An arginine on one strand of the target, an SHSP domain-containing protein, offered a binder two kinds of contact: a charged tip for an acid to pair with and an aliphatic stem to pack against. An 86-residue minibinder covered it and the neighbouring strands with its first helix, while its C-terminal tail ran along a strand edge.

Target sequence: MPVNRRLRPSQRLWCPAADVYRTNDGWIVKVDLAGVNAEDIEVSLSDRTLVISGVRRDASCGEGVTTYRLEITYSRFEKAIRFPCNIEDAHLARDYRDGLLILHLRRSNTEDCD

Starting binder, the initial reference: QNLGKLNALNFRLYARFTLDARENGGEIDYLEVLQQVREDLGGEYTPEEQQQLEQYIQYAQEEPEEFQRFMQQLMQRTAPRVRRVR

The predicted pose of the binder on its target:
């Protein structure tokens, strides 16, 4: 079986929409990940950069259907957010509900901000 | 300062390669990923990081096998510097 086509990263990544709020002690990040399973969401950070990544998998519509219109992107996704402050040591809490990822980043030290 | 810390480009490459390896059965097309990251490049990288990305792409095109070994070593050094959030 030829499998070489499945191993190429030729599919465009979906870049989810995100809002970023500044709070008294850090940041809140809201990411629209409708249709993404919580176990498929990776959150990672280093220095000033936060990356939210993963895959949105297509829920099967079953057999016996033909396509009429396809507008939803089911692919790998990646959202990178660069902060004016170092966030490496921030306390991070995540909540995922109704397809909306909410991240609270709370810093104890603000001296590294631009 | 980024002294002793992971630069943003290499962190983003690490995150992307990890995602692609997971979803593609461990195989990574390094040049393709570099080119996709370049397309996604916004104003969030310094000019030095942008130039570093172009140097990576040139290296990958000219010496692909040597670049693969170089990038694998770089990602191994990068991995302990990345904080994953559960």
């Amino acid at each position: 079986m030829p499998v070489n086509r499945r191993l190429r990263p030729s599919q465009r990544l979906w870049c989810p929409a995100a809002d970023v709020y500044r709070t008294n002690d850090g940041w809140i990040v809201k990411v629209d990940l409708a249709g993404v399973n919580a176990e498929d969401i990776e959150v990672s950070l280093s220095d000033r950069t936060l990356v939210i990544s993963g895959v949105r998998r297509d829920a099967s519509c079953g057999e016996g259907v033909t396509t009429y219109r396809l507008e939803i992107t089911y692919s790998r996704f990646e959202k990178a957010i660069r902060f004016p402050c170092n966030i490496e040591d921030a306390h991070l809490a995540r909540d995922y509900r109704d397809g909306l990822l909410i991240l609270h980043l709370r810093r104890s030290n603000t001296e590294d901000c631009d | 300062q980024n002294l002793g810390k992971l630069n943003a480009l290499n962190f983003r490459l690490y995150a992307r390669f990890t995602l692609d390896a997971r979803e593609n059965g461990g195989e990574i097309d390094y040049l393709e990923v570099l080119q996709q990251v370049r397309e996604d490049l916004g104003g969030e990288y310094t000019p030095e990081e942008q130039q570093q990305l172009e140097q990576y792409i040139q290296y990958a095109q000219e010496e692909p096998e040597e670049f693969q070994r170089f990038m694998q070593q770089l990602m191994q050094r990068t991995a302990p510097r990345v904080r994953r959030v559960r």

All structures and binding changes here were computed, and none was checked by experiment.

## Variant 1: L6F

Introducing L6F into the binder greatly decreased its predicted affinity. L6, in a loop, had only grazed target S46 and D47. The phenylalanine variant could not be placed reliably on the target, and such light contacts did not explain the drop.

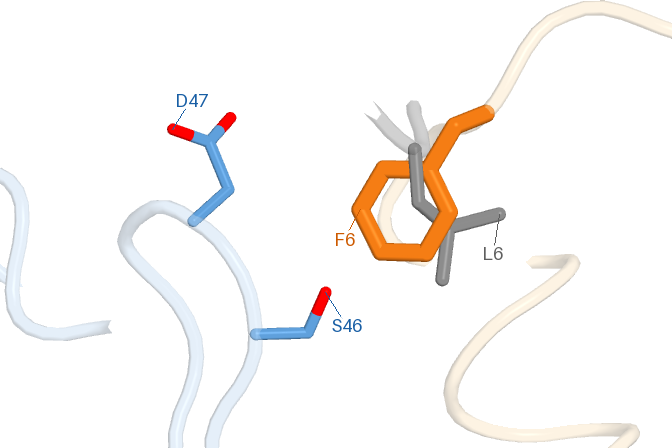
L6F beside target S46 and D47, with the old side chain gray, the new one orange and target residues blue. Each close-up shows one of several predicted models, with close polar atoms joined by dashes; the text counts only contacts that most of the models share.

## Variant 2: F11M/R12F

F11M/R12F strongly destabilized the modelled complex. In helix 1, F11 had covered target S44, L45, S46, T49 and V51, while R12 lay against E78 and A80, forming a salt bridge with the former. No dependable pose remained. Losing either the broad ring or the charge could have been responsible.

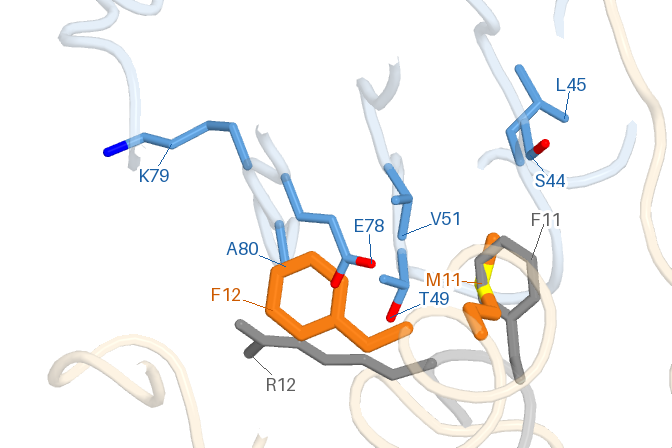
F11M/R12F with target S44, L45, T49, V51, E78 and A80.

## Variant 3: E32Q/R83G

With E32Q/R83G, the complex was expected to be far less stable. E32 in helix 2 had touched target P9. In the tail, R83 had paired its backbone with target L45 and hydrogen-bonded to the backbones of E88 and A90. The new placement was uncertain; glycine may have loosened the tail, though neither mutation was tried alone.

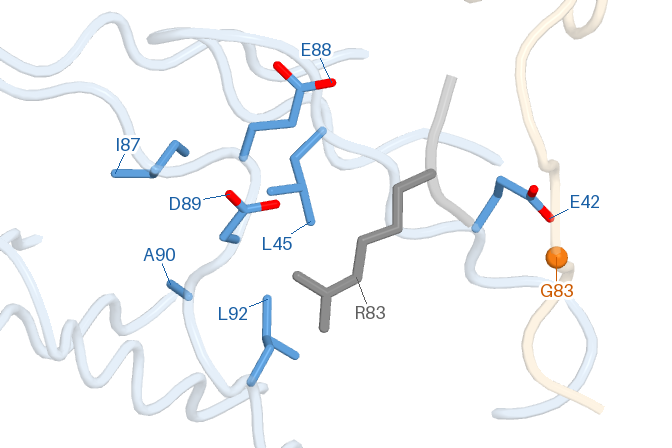
R83G near target L45, E88 and A90, with the variant laid onto the earlier design's pose.

## Variant 4: E23D

E23D weakened predicted binding. From helix 1, E23 had reached target V55 and formed a salt bridge with R57. Aspartate, one methylene shorter, paired with target R76 instead, suggesting that reach mattered as well as charge. Binder E32 and Q36 also lost their contacts with target P9.

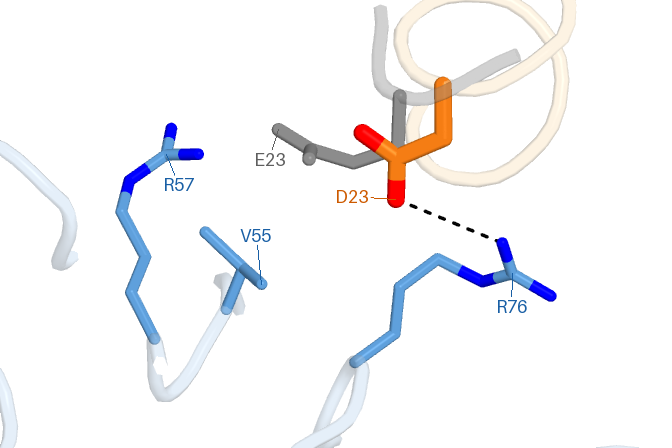
E23D with target V55, R57 and R76.

## Variant 5: Y45W

The computed change in binding for Y45W was an increase, and this variant became the reference. The loop tyrosine had brushed target R82, whereas tryptophan made no persistent contact. Elsewhere, binder R81 gained a salt bridge with target E88, and binder Q36 lost its hydrogen bond to target P9. The benefit may therefore have been indirect.

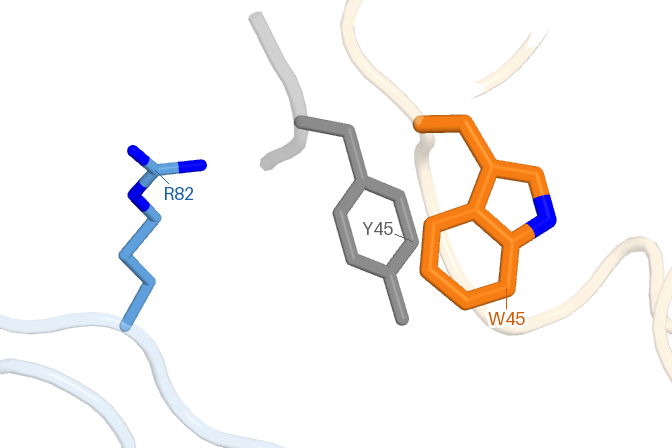
Y45W beside target R82.

## Variant 6: D20Y

With D20Y, predicted target engagement fell far below the reference. D20 in helix 1 had formed a salt bridge with target R76, and the variant had no convincing pose. Tyrosine removed the charge and probably added awkward bulk.

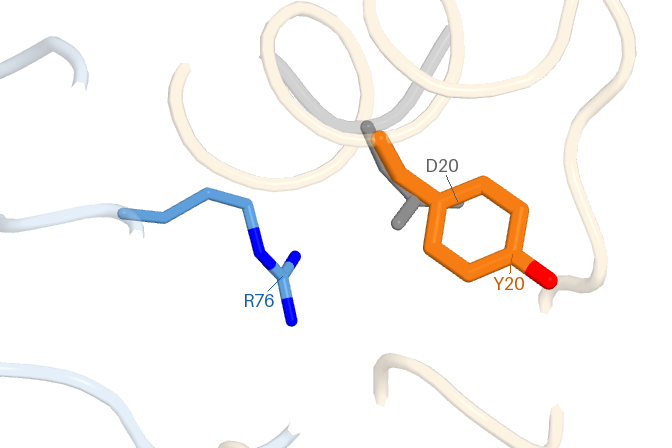
D20Y beside target R76.

## Variant 7: R16Y/L19Q

Introducing R16Y/L19Q sharply lowered the computed affinity. In the reference's first helix, R16 touched target L13 and paired with E78, while L19 rested on target G54 and R76. The new contacts could not be trusted. A polar amide plausibly suited the leucine's site poorly, but the tyrosine may also have contributed.

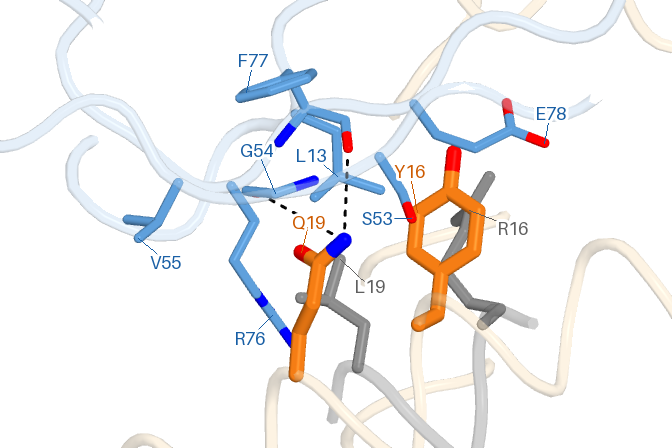
R16Y/L19Q with target L13, G54, R76 and E78.

## Variant 8: V82L

V82L severely destabilized the predicted complex. This tail valine had only skimmed target S44, L45 and S46, too little to explain why the variant lacked a reliable pose. A β-branched residue may have helped keep the tail extended.

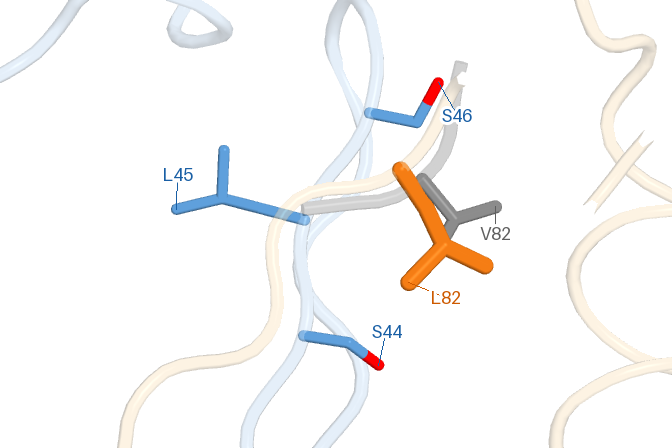
V82L alongside target S44, L45 and S46.

## Variant 9: R86Y

With R86Y, the complex was expected to be about as stable as before, and the reference stood. Arginine and tyrosine alike made only glancing contact with target R94, so the binder's terminal side chain seemed to contribute little.

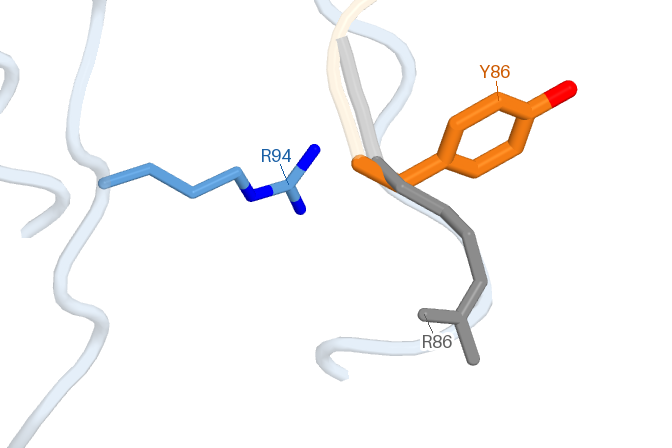
R86Y beside target R94.

## Variant 10: D20N/V82I

D20N/V82I weakened modelled binding. Neutral N20 lost the salt bridge to target R76, while I82 stayed as lightly engaged as valine. Binder E23 also let go of target V55 and R57, and binder R81 of target E88, although binder R16 gained packing against target E78. The lost ion pairs offered a likely explanation, but the two mutations were not separated.

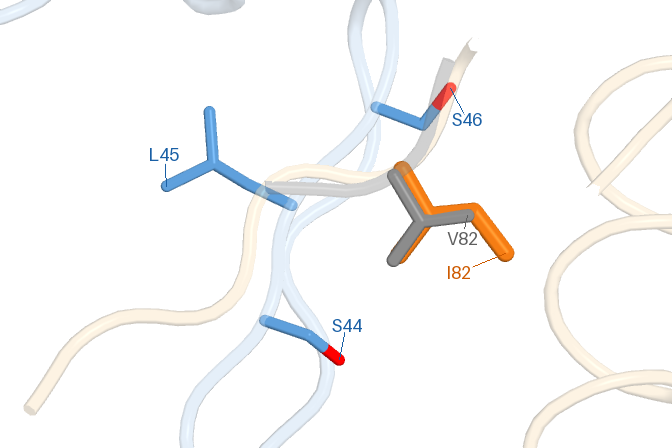
V82I alongside target S44, L45 and S46.

## Variant 11: N24D/R83E

For N24D/R83E, the predicted change in binding was a decrease. Position 24 in helix 1, previously unengaged, gained a salt bridge with target R76. The pose shifted: E83 left target L45, E88 and A90 to pair its backbone with V43, touch L92 and form a salt bridge with R94. Binder R81 took over target L45, and binder K5 reached target E88. These gains apparently did not offset the losses, which included the salt bridges of binder R16 and R81.

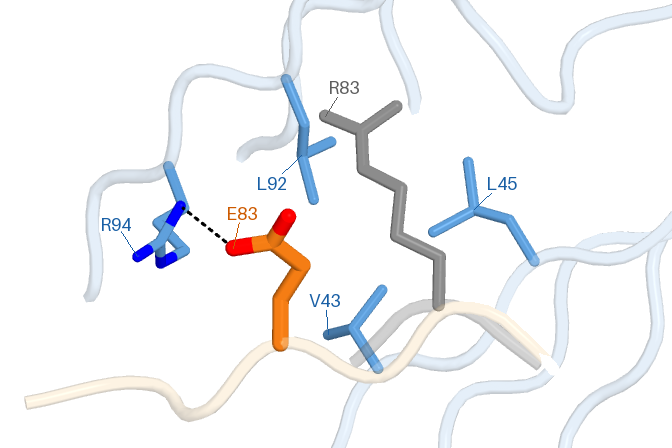
R83E with target V43, L45, L92 and R94, the old binder laid onto the new pose.

## Variant 12: R12Y

R12Y reduced computed target engagement relative to the reference. R12 had contacted target T49 and A80 and paired with E78. Tyrosine lay against E78 and A80 but could not supply the charge, and binder R16 traded its own salt bridge to E78 for a hydrogen bond. Leaving that target acid without either ion pair was the probable cost.

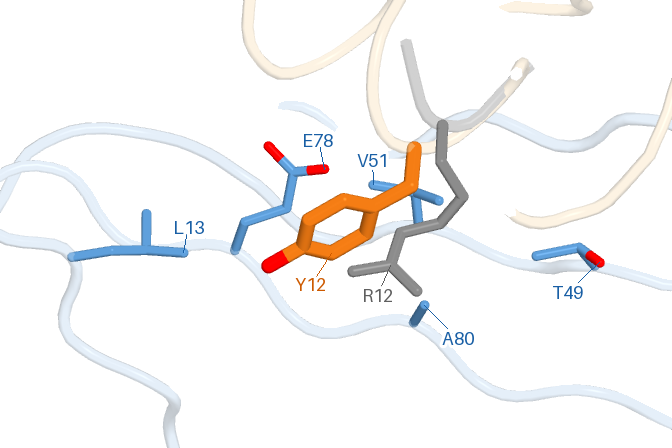
R12Y with target T49, E78 and A80.

## Variant 13: R83H

Introducing R83H greatly decreased predicted affinity. The tail slipped again: H83 paired with the backbone of target V43 and lay against L92 and R94, binder R81 moved to target L45, and binder V85 lost its pairing with V43. Arginine's long reach to the target backbone at E88 and A90 had probably helped set the register.

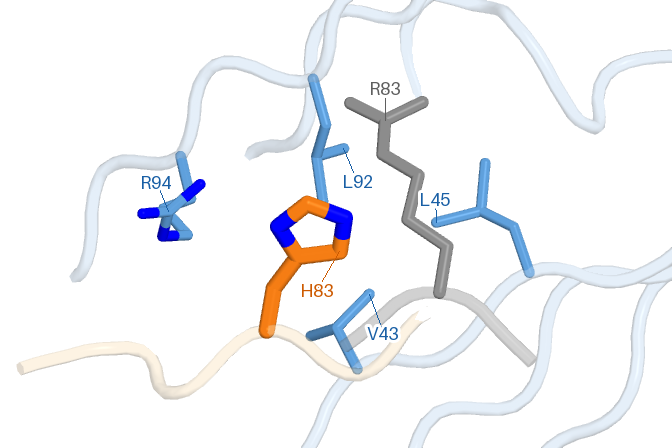
R83H with target V43, L45, L92 and R94, the old binder laid onto the new pose.

## Variant 14: R81Y

R81Y left the modelled stability essentially unchanged and was not kept. This helix 4 position retained its backbone hydrogen bond to target S46 but lost the salt bridge with E88, which therefore seemed dispensable.

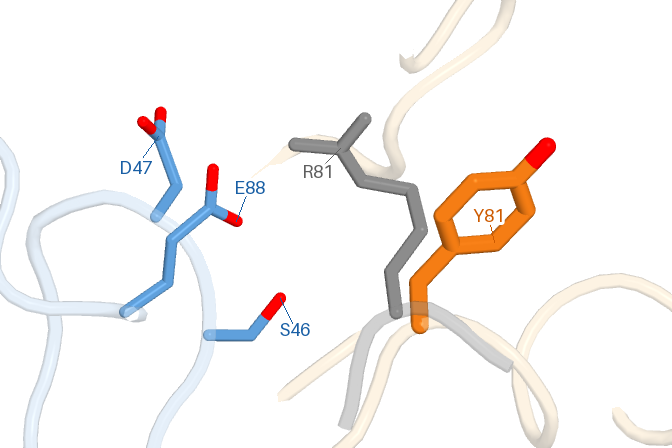
R81Y with target S46, D47 and E88.

## Variant 15: L19N

Once the binder acquired L19N, the predicted complex was much less stable. Leucine had fitted against target G54 and R76, and asparagine gave no trustworthy pose. Glycine leaves room on a strand that a short, polar side chain would presumably fill poorly.

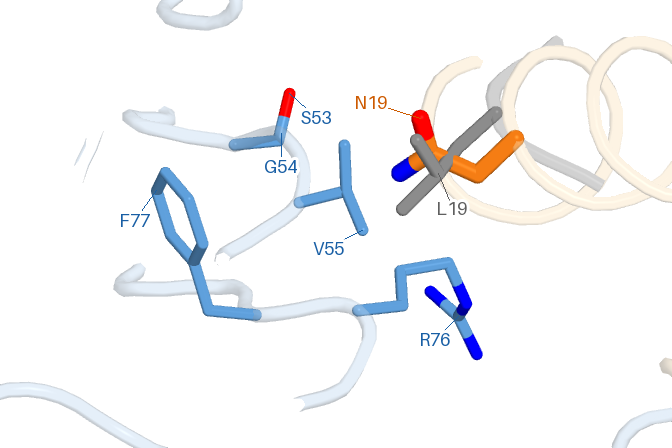
L19N with target S53, G54, V55 and R76.

## Variant 16: L6F/R16L

L6F/R16L greatly strengthened predicted binding and gave the new reference. L6 had made no lasting contact, but F6 settled onto target S46, D47 and T49. L16 kept the contact with target L13 and replaced the salt bridge to E78 with packing. Binder Q36 gained a hydrogen bond to the backbone of target Q11, while binder E23 lost its packing on target V55, and binder E49 and R81 lost salt bridges.

Added nonpolar contact may have outweighed those losses. Yet L6F alone had fared far worse in the starting binder, which lacked W45, and R16L was never isolated, so neither could take sole credit.

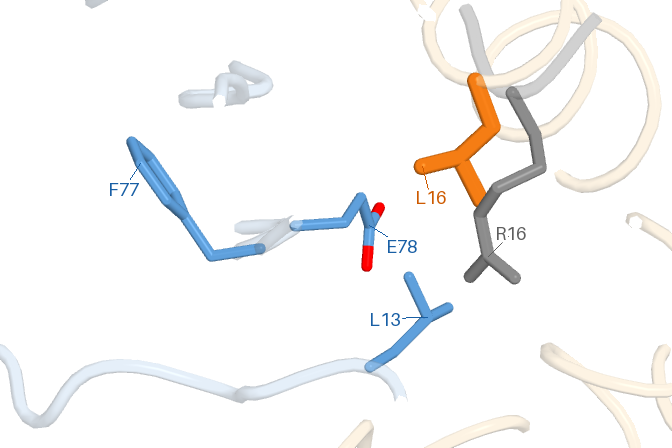
R16L with target L13, F77 and E78.

## The design and its interface

The best design overall carried L6F/R16L/Y45W and was predicted to bind far better than the start. Its interface was modelled with confidence, and binder W45 now rested against target E78.

Final binder: QNLGKFNALNFRLYALFTLDARENGGEIDYLEVLQQVREDLGGEWTPEEQQQLEQYIQYAQEEPEEFQRFMQQLMQRTAPRVRRVR

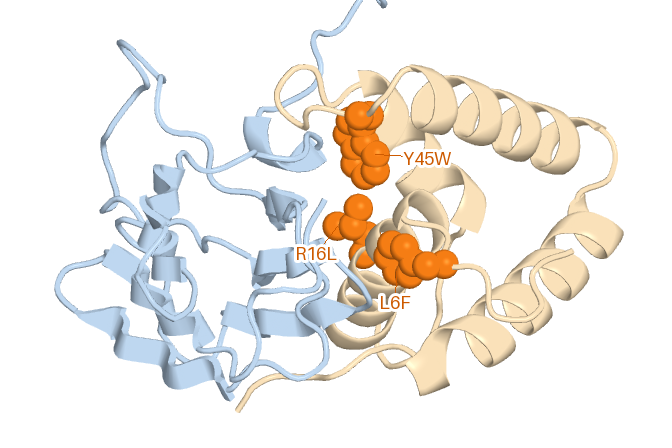
The whole final complex, with the target pale blue, the binder pale orange and side chains that differ from the start as orange spheres.

Along helix 1, the predictions favored nonpolar packing: binder F11 over target S44 to S46, T49 and V51, and binder L19 against target G54 and R76. Binder L16 and the loop residue F6 were favored together, in the presence of W45. Around these they favored matched charges, with binder R12, D20 and E23 facing target E78, R76 and R57 respectively.

In the tail, the preferred arrangement kept valine at 82 and arginine at 83, with the backbones of binder R83 and V85 paired to target L45 and V43. Binder positions 81 and 86 tolerated tyrosine. The predictions argued against a polar residue at 19, removing the charge at 12 or 20, shortening the acid at 23, placing leucine at 82 or replacing the arginine at 83.